The target is a UPF0033 domain-containing protein from the Terrabacteria group, and the sequence used here may cover just one domain of it. The binder is a nanobody of 118 residues.

Target: MVVELDLRGSICPGPTVETLAVLKALPPGGRLTVITDYPPARQTIPRLVEQRRCSWRITEDDGKTFHMEIVKGG

Starting nanobody: ELQLVESGGGLVQAGGSLTVSCAASGFTGSWLLEHWSRQAPGKERELVATIDIDGSTEYADTVKGRFTISRDNAKNTLYLQMNSLKPEDTAMYYCARRPLSPHSRLYWGQGTQVTVSG

A model of the two together, with the target as the first chain:
């Protein structure tokens, strides 16, 4: 079971592709923390997550790196 | 420690075939996402093929119909079968694999050189 997905330093295939792959593997009600330092991901990951009927919230943000908790099935 | 080692690269004539492999050690579970990328001299690294945990595959338009990504879970190895090779396919080929684990990160191999002459 994946609890944490570290996307820092990932340039290929990109944050949204990586996040989608993990969301497919989560069971309903599963929780995932995504860690990223890629500024556009602040916008694109929430959009992806909501399109998949998942919920999300920011749990940590130091201005460079942010953590997002995602719950599947929500 | 999880490590990825590519092998199978070499020199091949245009029109020929070659299979490159990516063996993993230090992790024996499932893989969330695996891919092959390539980088030719003076160019940026580009995605070639992906395979996800469900076995769904995607290919770059430039290799579609000629390349096949596959995996053998028993050998913990990812493959790229390359057919109808062209000089333009000459590049360093890299595998990347993201394990299904509690603290998942993307791992990269060192690369294997494929050179297509002719």
């Amino acid at each position: 079971m994946v609890v944490e997905l570290d996307l820092r330093g990932s340039i290929c295939p990109g944050p949204t592709v990586e996040t989608l792959a993990v969301l497919k593997a989560l069971p309903p009600g599963g929780r995932l923390t995504v860690i990223t330092d890629y500024p556009p991901a602040r916008q694109t990951i929430p959009r992806l997550v909501e399109q998949r009927r998942c919920s999300w919230r920011i749990t940590e943000d130091d201005g460079k790196t942010f953590h997002m908790e995602i719950v599947k099935g929500g | 420690e999880l490590q990825l080692v590519e092998s199978g690269g070499g020199l091949v004539q245009a029109g020929g075939s070659l299979t490159v492999s990516c063996a993993a050690s230090g992790f024996t579970g499932s893989w969330l996402l695996e891919h092959w990328s390539r980088q030719a001299p003076g160019k940026e690294r580009e995605l070639v093929a992906t395979i996800d945990i469900d076995g769904s595959t995607e290919y770059a338009d430039t290799v579609k119909g000629r390349f096949t990504i596959s995996r053998d879970n028993a050998k913990n190895t990812l493959y790229l079968q390359m057919n109808s090779l062209k000089p333009e396919d000459t590049a360093m080929y890299y595998c990347a694999r993201r394990p299904l684990s509690p603290h998942s990160r993307l791992y990269w191999g060192q690369g294997t050189q494929v050179t297509v002459s002719g």

The site spans the target's N-terminal strand, the following loop and a helix. At the start, the nanobody's CDR3 pairs backbone to backbone with target Val3, Glu4 and Asp6. Leu32 and Leu33 of CDR1 lie against the helix, while Asp52 and Arg98 form salt bridges with target Lys24 and Glu18, respectively.

Residues belong to the nanobody unless marked as the target's, and numbering is sequential along each chain, with no antibody scheme. All complexes here are modelled, and the binding outcomes are predictions drawn from them, not measurements. Each variant is built on and compared with the reference, the best design so far.

Which better describes the p.His103Lys variant: a stronger binder than the reference, or a weaker one?

Prediction: Neither; it binds about equally. In CDR3, His103 hydrogen-bonds to target Glu4, whereas lysine rests against it. The positive charge brings no evident advantage, so histidine stays.

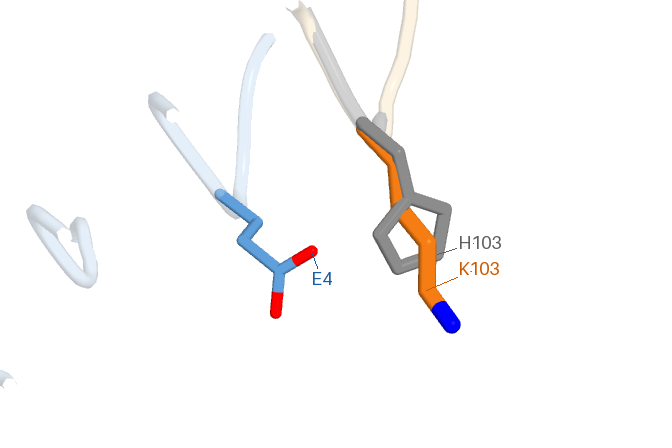
The p.His103Lys swap beside target Glu4, with the old side chain gray, the new one orange and the target blue. Each close-up shows one of several predicted models, with close polar atoms joined by dashes; the text follows the consensus of the predictions, so the two can differ.

If p.Arg98Tyr is made, does binding suffer?

Prediction: Yes, it suffers. Arg98 in CDR3 lies against target Leu5, hydrogen-bonds to the backbone of target Asp6 and pairs with the charge of target Glu18. Tyrosine is neutral and more rigid, and the variant has no reliably modelled complex.

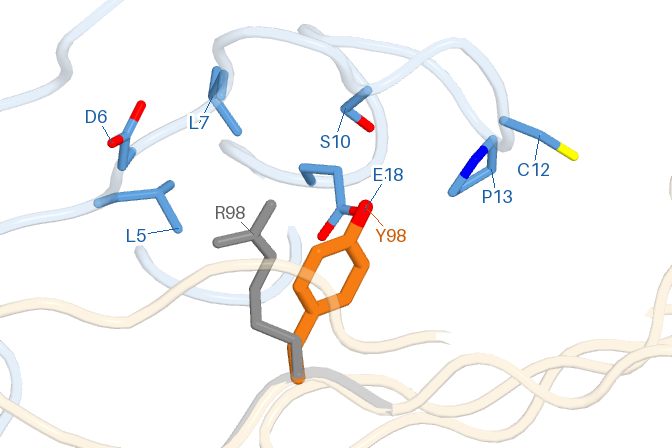
The p.Arg98Tyr swap overlaid on the reference pose, near target Leu5, Asp6 and Glu18.

Would p.Arg98Lys be a gain or a loss for binding?

Prediction: A loss. Lysine keeps the charge but lacks arginine's broad hydrogen-bonding head, and the nanobody's placement becomes uncertain. Positive charge near target Glu18 is apparently not enough.

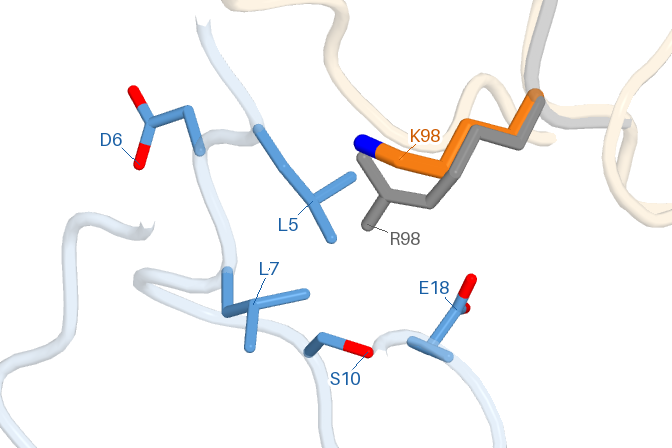
The p.Arg98Lys swap overlaid on the reference pose, near target Leu5, Asp6 and Glu18.

Verdict on p.Ser101Gly?

Prediction: Detrimental. Ser101 in CDR3 only grazes target Met1, Val2 and Val3, yet glycine leaves no dependable binding arrangement. Its flexibility may loosen the loop just ahead of the segment that pairs with the target strand.

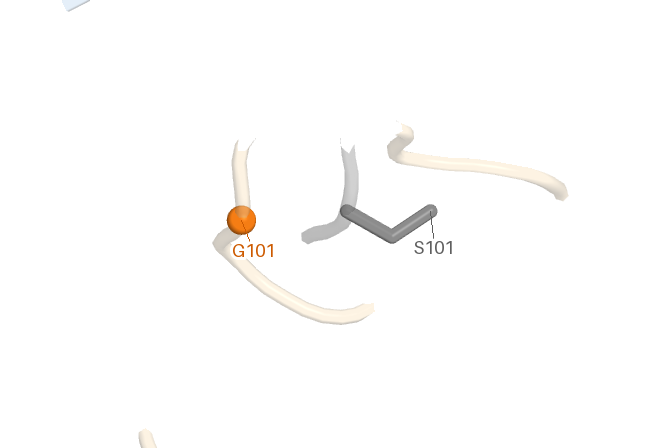
Close-up of p.Ser101Gly, with no target residue near enough to draw.

What would you expect p.Ser101Thr and p.Leu106Ser together to do to binding, if anything?

Prediction: Probably strengthen it. Both CDR3 positions make only glancing contact before and after: 101 with the target's N-terminus, 106 with target Glu18. Leucine's faint contacts with target Ser10 and Cys12 disappear. These changes do not explain the gain or show which swap supplies it. Both swaps enter the reference.

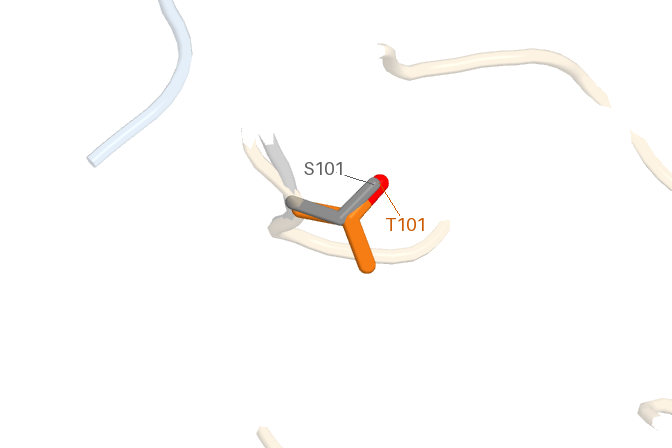
Close-up of p.Ser101Thr, with no target residue near enough to draw.

Are p.His35Lys and p.Asp52Gln together predicted to strengthen or weaken binding?

Prediction: To weaken it greatly. In the reference, His35 of CDR1 sits against target Pro13, and Asp52 of CDR2 forms a salt bridge with target Lys24. The swaps remove a ring and a negative charge, and no convincing complex emerges. Either could be responsible.

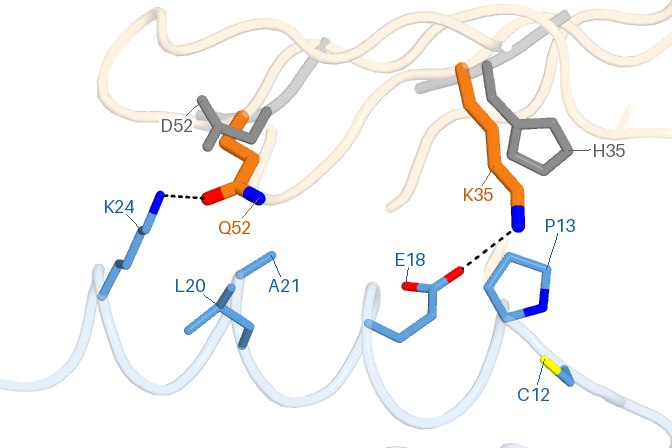
The p.His35Lys and p.Asp52Gln swaps near target Pro13, Glu18, Ala21 and Lys24.

Is the p.Arg98Val variant a stronger binder than the reference, or a weaker one?

Prediction: A stronger binder. Valine gives up arginine's salt bridge and its contacts with target Leu5 and Asp6, and simply rests against target Glu18. The nanobody shifts: His35 now hydrogen-bonds to that glutamate and meets target Val17, while framework Ser37 reaches target Pro13. Leu33 and His35 leave that proline, and Leu47 leaves target Cys12. A compact side chain may allow a fit that tyrosine and lysine cannot. Val98 is carried forward.

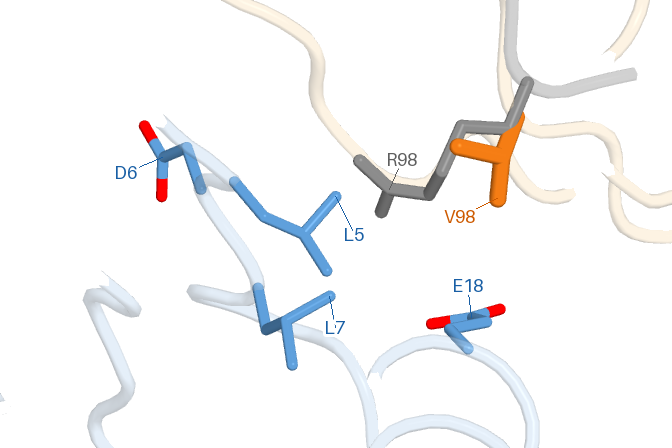
The p.Arg98Val swap among target Leu5, Asp6, Leu7 and Glu18.

If p.Asp52Leu is made, does binding suffer?

Prediction: Yes, it suffers. Asp52 now only brushes target Lys24. Leucine finds target Ala21, and Leu100 reaches target Met1, but the nanobody moves, taking Leu33 and His35 off target Val17 and Ser37 off target Pro13. The new hydrophobic contacts seem a poor trade for that packing.

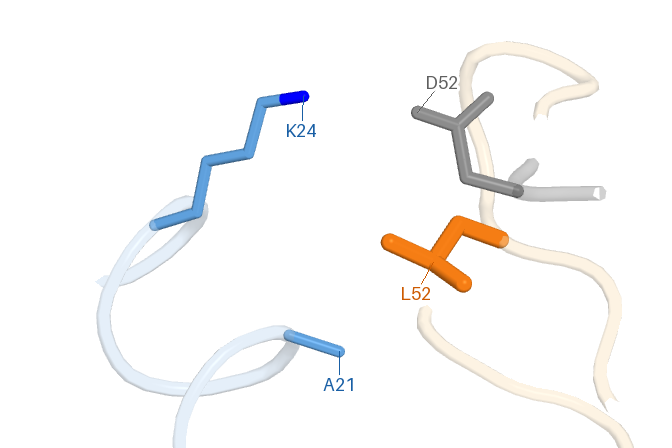
The p.Asp52Leu swap beside target Ala21 and Lys24.

Would p.Ser104Arg with p.Ser106Thr be a gain or a loss?

Prediction: A large loss. These CDR3 serines line the target strand: Ser104 makes backbone hydrogen bonds with target Glu4 and Asp6, and Ser106 now bonds to target Asp6 and Glu18. The variant cannot be placed reliably. Added bulk may disturb the pairing, though neither swap is tested alone.

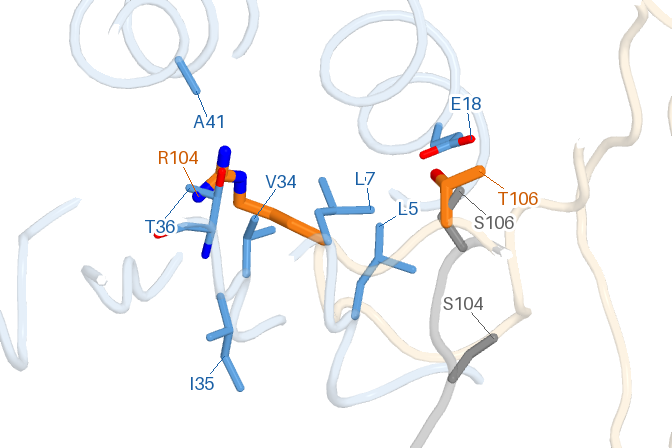
The p.Ser104Arg and p.Ser106Thr swaps overlaid on the reference pose, with target Leu5, Leu7 and Glu18.

Verdict on p.Pro102Phe with p.Arg105His?

Prediction: Highly detrimental. In CDR3, Pro102 bonds through its backbone to target Val3 and Glu4, and Arg105 lies against target Asp6. No trustworthy complex remains. Losing proline's rigidity, arginine's charge beside an acid, or both could account for this.

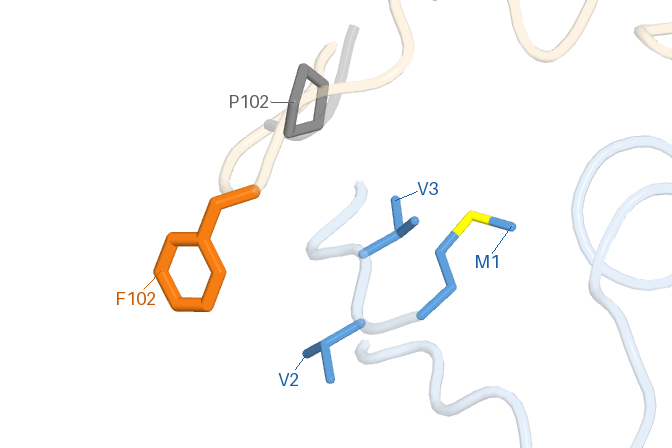
The p.Pro102Phe swap beside target Met1, Val2 and Val3.

What would you expect from p.Ser104Tyr combined with p.Arg105Lys?

Prediction: Probably weaker binding. Tyr104 keeps serine's backbone bonds and trades contact with target Val2 for target Val3, Leu5 and Val22. Lys105 still meets target Asp6. However, Pro102 loses its backbone bonds to the target, suggesting that extra packing does not make up for a shorter strand pairing.

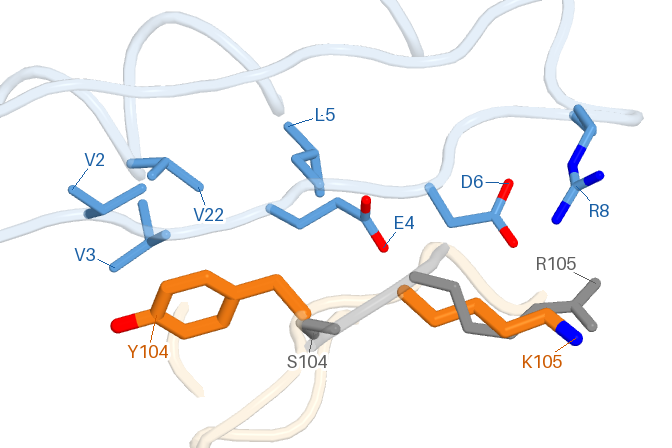
The p.Ser104Tyr and p.Arg105Lys swaps with target Val2 through Asp6, Arg8 and Val22.

Is p.Leu100Val predicted to strengthen or weaken binding?

Prediction: To weaken it. Leucine at this CDR3 position skims target Val2, and the shorter valine skims target Met1. Such marginal contacts do not explain the loss.

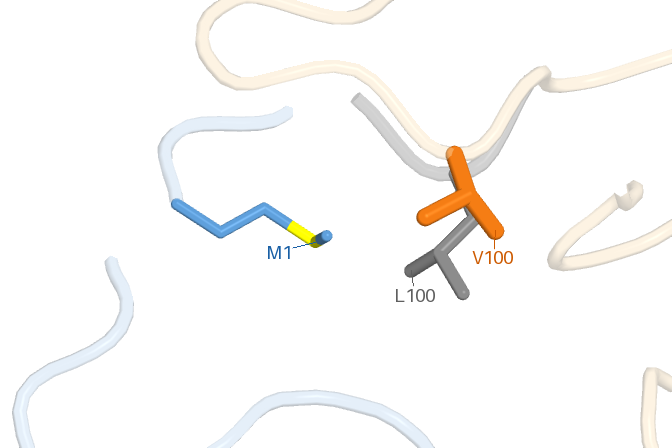
The p.Leu100Val swap near target Met1, with the reference overlaid on the variant's pose.

Which better describes the p.Ala96Asn variant: stronger than the reference, or weaker?

Prediction: Neither; it binds about equally. At the base of CDR3, both residues scarcely reach target Glu18. Framework Trp108 gains contact with target Gly9 but loses target Gly14 and a hydrogen bond to target Ser10, perhaps an even exchange. Alanine stays.

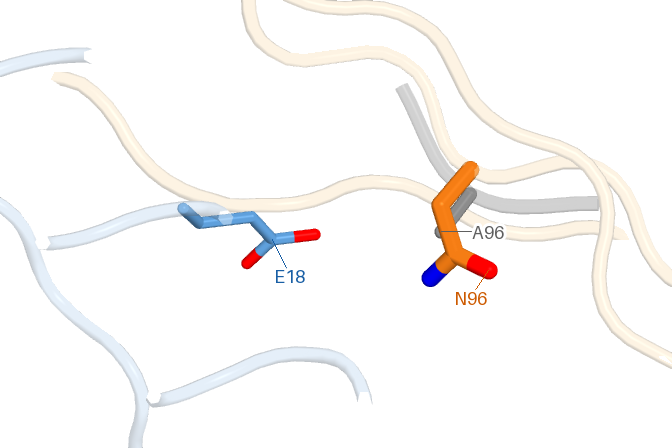
The p.Ala96Asn swap beside target Glu18.

If p.Thr101Ser is made, does binding suffer?

Prediction: Yes, severely. Thr101 hardly touches target Met1 and Val2, yet restoring serine leaves the binding arrangement unresolved. This isolates threonine's value in the current reference. Its branched side chain may steady the loop, which would also fit glycine faring worse than serine earlier.

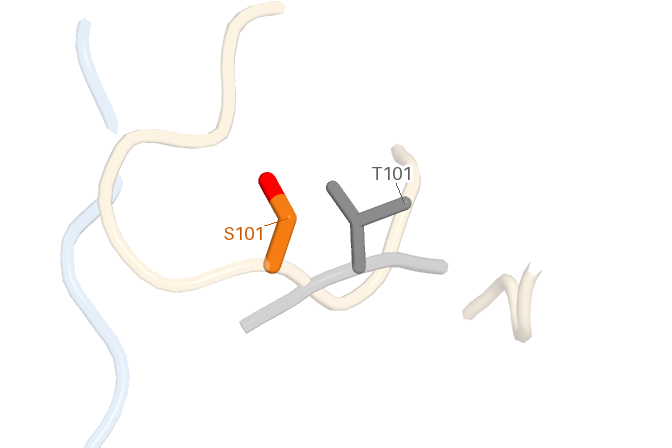
Close-up of p.Thr101Ser, with no target residue near enough to draw.

Would p.Ser104Arg with p.Ser106Tyr be a gain or a loss?

Prediction: A large loss. Big side chains replace both serines along target Glu4 and Asp6, and no credible complex results. Both variants carrying Arg104 fare badly, but both also alter Ser106, so arginine cannot take sole blame.

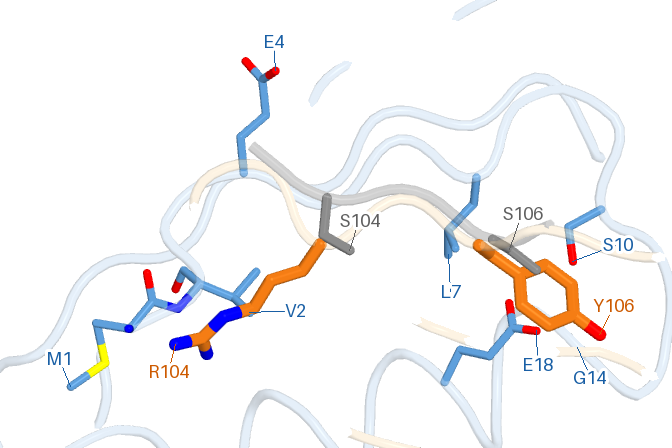
The p.Ser104Arg and p.Ser106Tyr swaps overlaid on the reference pose, with target Val2, Glu4, Ser10 and Glu18.

Verdict on p.His103Lys with p.Ser106Pro?

Prediction: Highly detrimental. Lys103 loses histidine's hydrogen bond to target Glu4 and sits near the like charge of target Arg8. Pro106 contacts target Leu5, Leu7 and Glu18 but, lacking a backbone NH and a hydroxyl, keeps none of serine's hydrogen bonds. The nanobody shifts, gaining framework contacts while Leu33 and His35 leave target Val17. Lys103 alone is neutral in the starting design, which casts suspicion on proline, although the background differs.

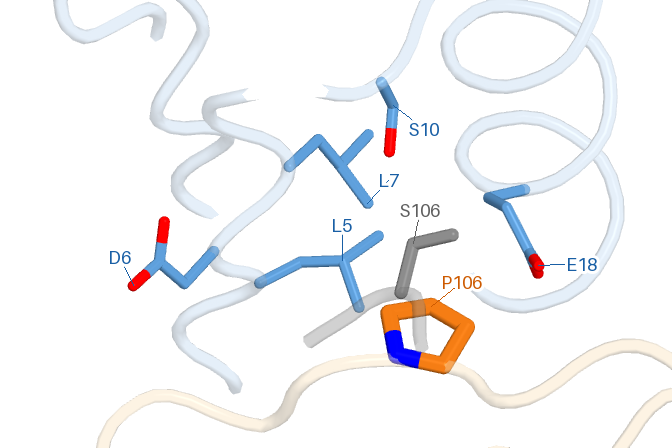
The p.Ser106Pro swap among target Leu5, Asp6, Leu7, Ser10 and Glu18.

What would you expect p.Val98His to do to binding, if anything?

Prediction: Probably weaken it sharply. Valine sits against target Glu18, whereas histidine yields no dependable placement. A ring may be too wide here, in keeping with the tyrosine result.

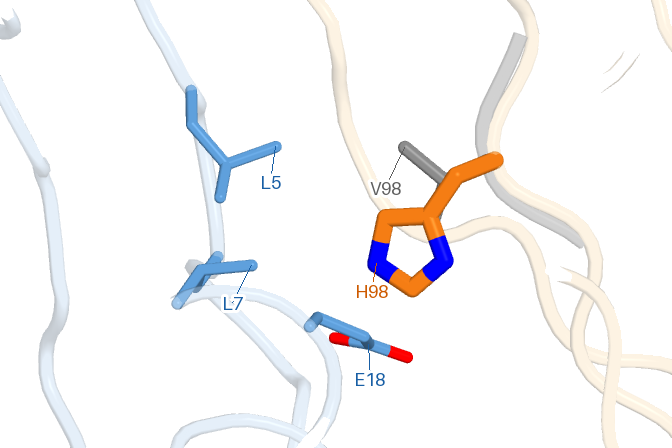
The p.Val98His swap overlaid on the reference pose, near target Leu5, Leu7 and Glu18.

Is p.Ser106His predicted to strengthen or weaken binding?

Prediction: To weaken it. Histidine retains a hydrogen bond to target Glu18 but drops the backbone bond to target Asp6. As with p.Asp52Leu, the nanobody moves, gaining target Met1 and losing packing against target Val17 and Pro13. The larger side chain probably forces that move.

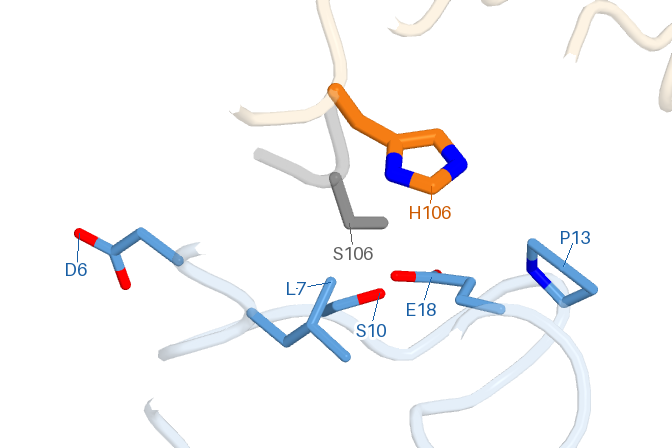
The p.Ser106His swap among target Asp6, Leu7, Ser10, Pro13 and Glu18.

Is the p.Ser104Thr variant a stronger binder than the reference, or a weaker one?

Prediction: A stronger binder. Threonine preserves the contact with target Val2 and the backbone bonds to target Glu4 and Asp6. Nearby, His103 gains target Val3, Trp108 gains target Ile11, and Ser106 replaces Trp108 in hydrogen-bonding to target Ser10. Threonine's preference for extended backbones may help settle the strand pairing. The swap is kept.

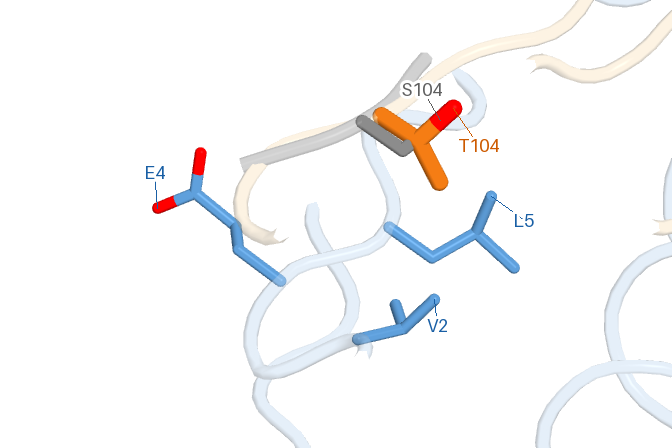
The p.Ser104Thr swap beside target Val2, Glu4 and Leu5.

This variant is the best overall, carrying p.Arg98Val, p.Ser101Thr, p.Ser104Thr and p.Leu106Ser. It is predicted to bind far better than the starting nanobody, with a confidently modelled interface.

Final nanobody: ELQLVESGGGLVQAGGSLTVSCAASGFTGSWLLEHWSRQAPGKERELVATIDIDGSTEYADTVKGRFTISRDNAKNTLYLQMNSLKPEDTAMYYCARVPLTPHTRSYWGQGTQVTVSG

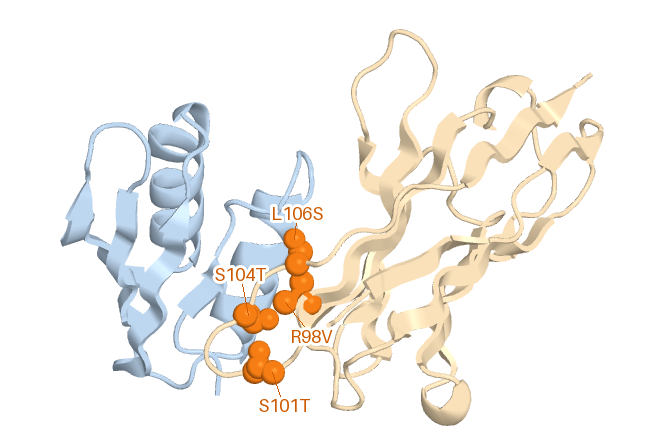
The whole final complex, with the target pale blue, the nanobody pale orange and side chains that differ from the start as orange spheres.

The predictions favor a CDR3 that runs along the target's N-terminal strand, held by backbone bonds from Pro102 and Thr104. They prefer compact, branched side chains: valine at 98, and threonine at both 104 and 101, even though 101 makes little contact. Position 106 suits a small, polar serine that can bond to target Ser10 and Glu18.

On the helix, the favored design keeps hydrophobic Leu32 and Leu33, His35 against target Val17 and Glu18, and acidic Asp52 opposite target Lys24. Framework Ser37, Arg45, Leu47 and Trp108 cover the target loop around Ile11 and Pro13. The predictions argue against rings or lysine at 98, glycine or serine at 101, valine at 100, bulky residues at 104 or 106, and new packing that comes at the expense of the strand pairing or the hold on target Val17 and Pro13.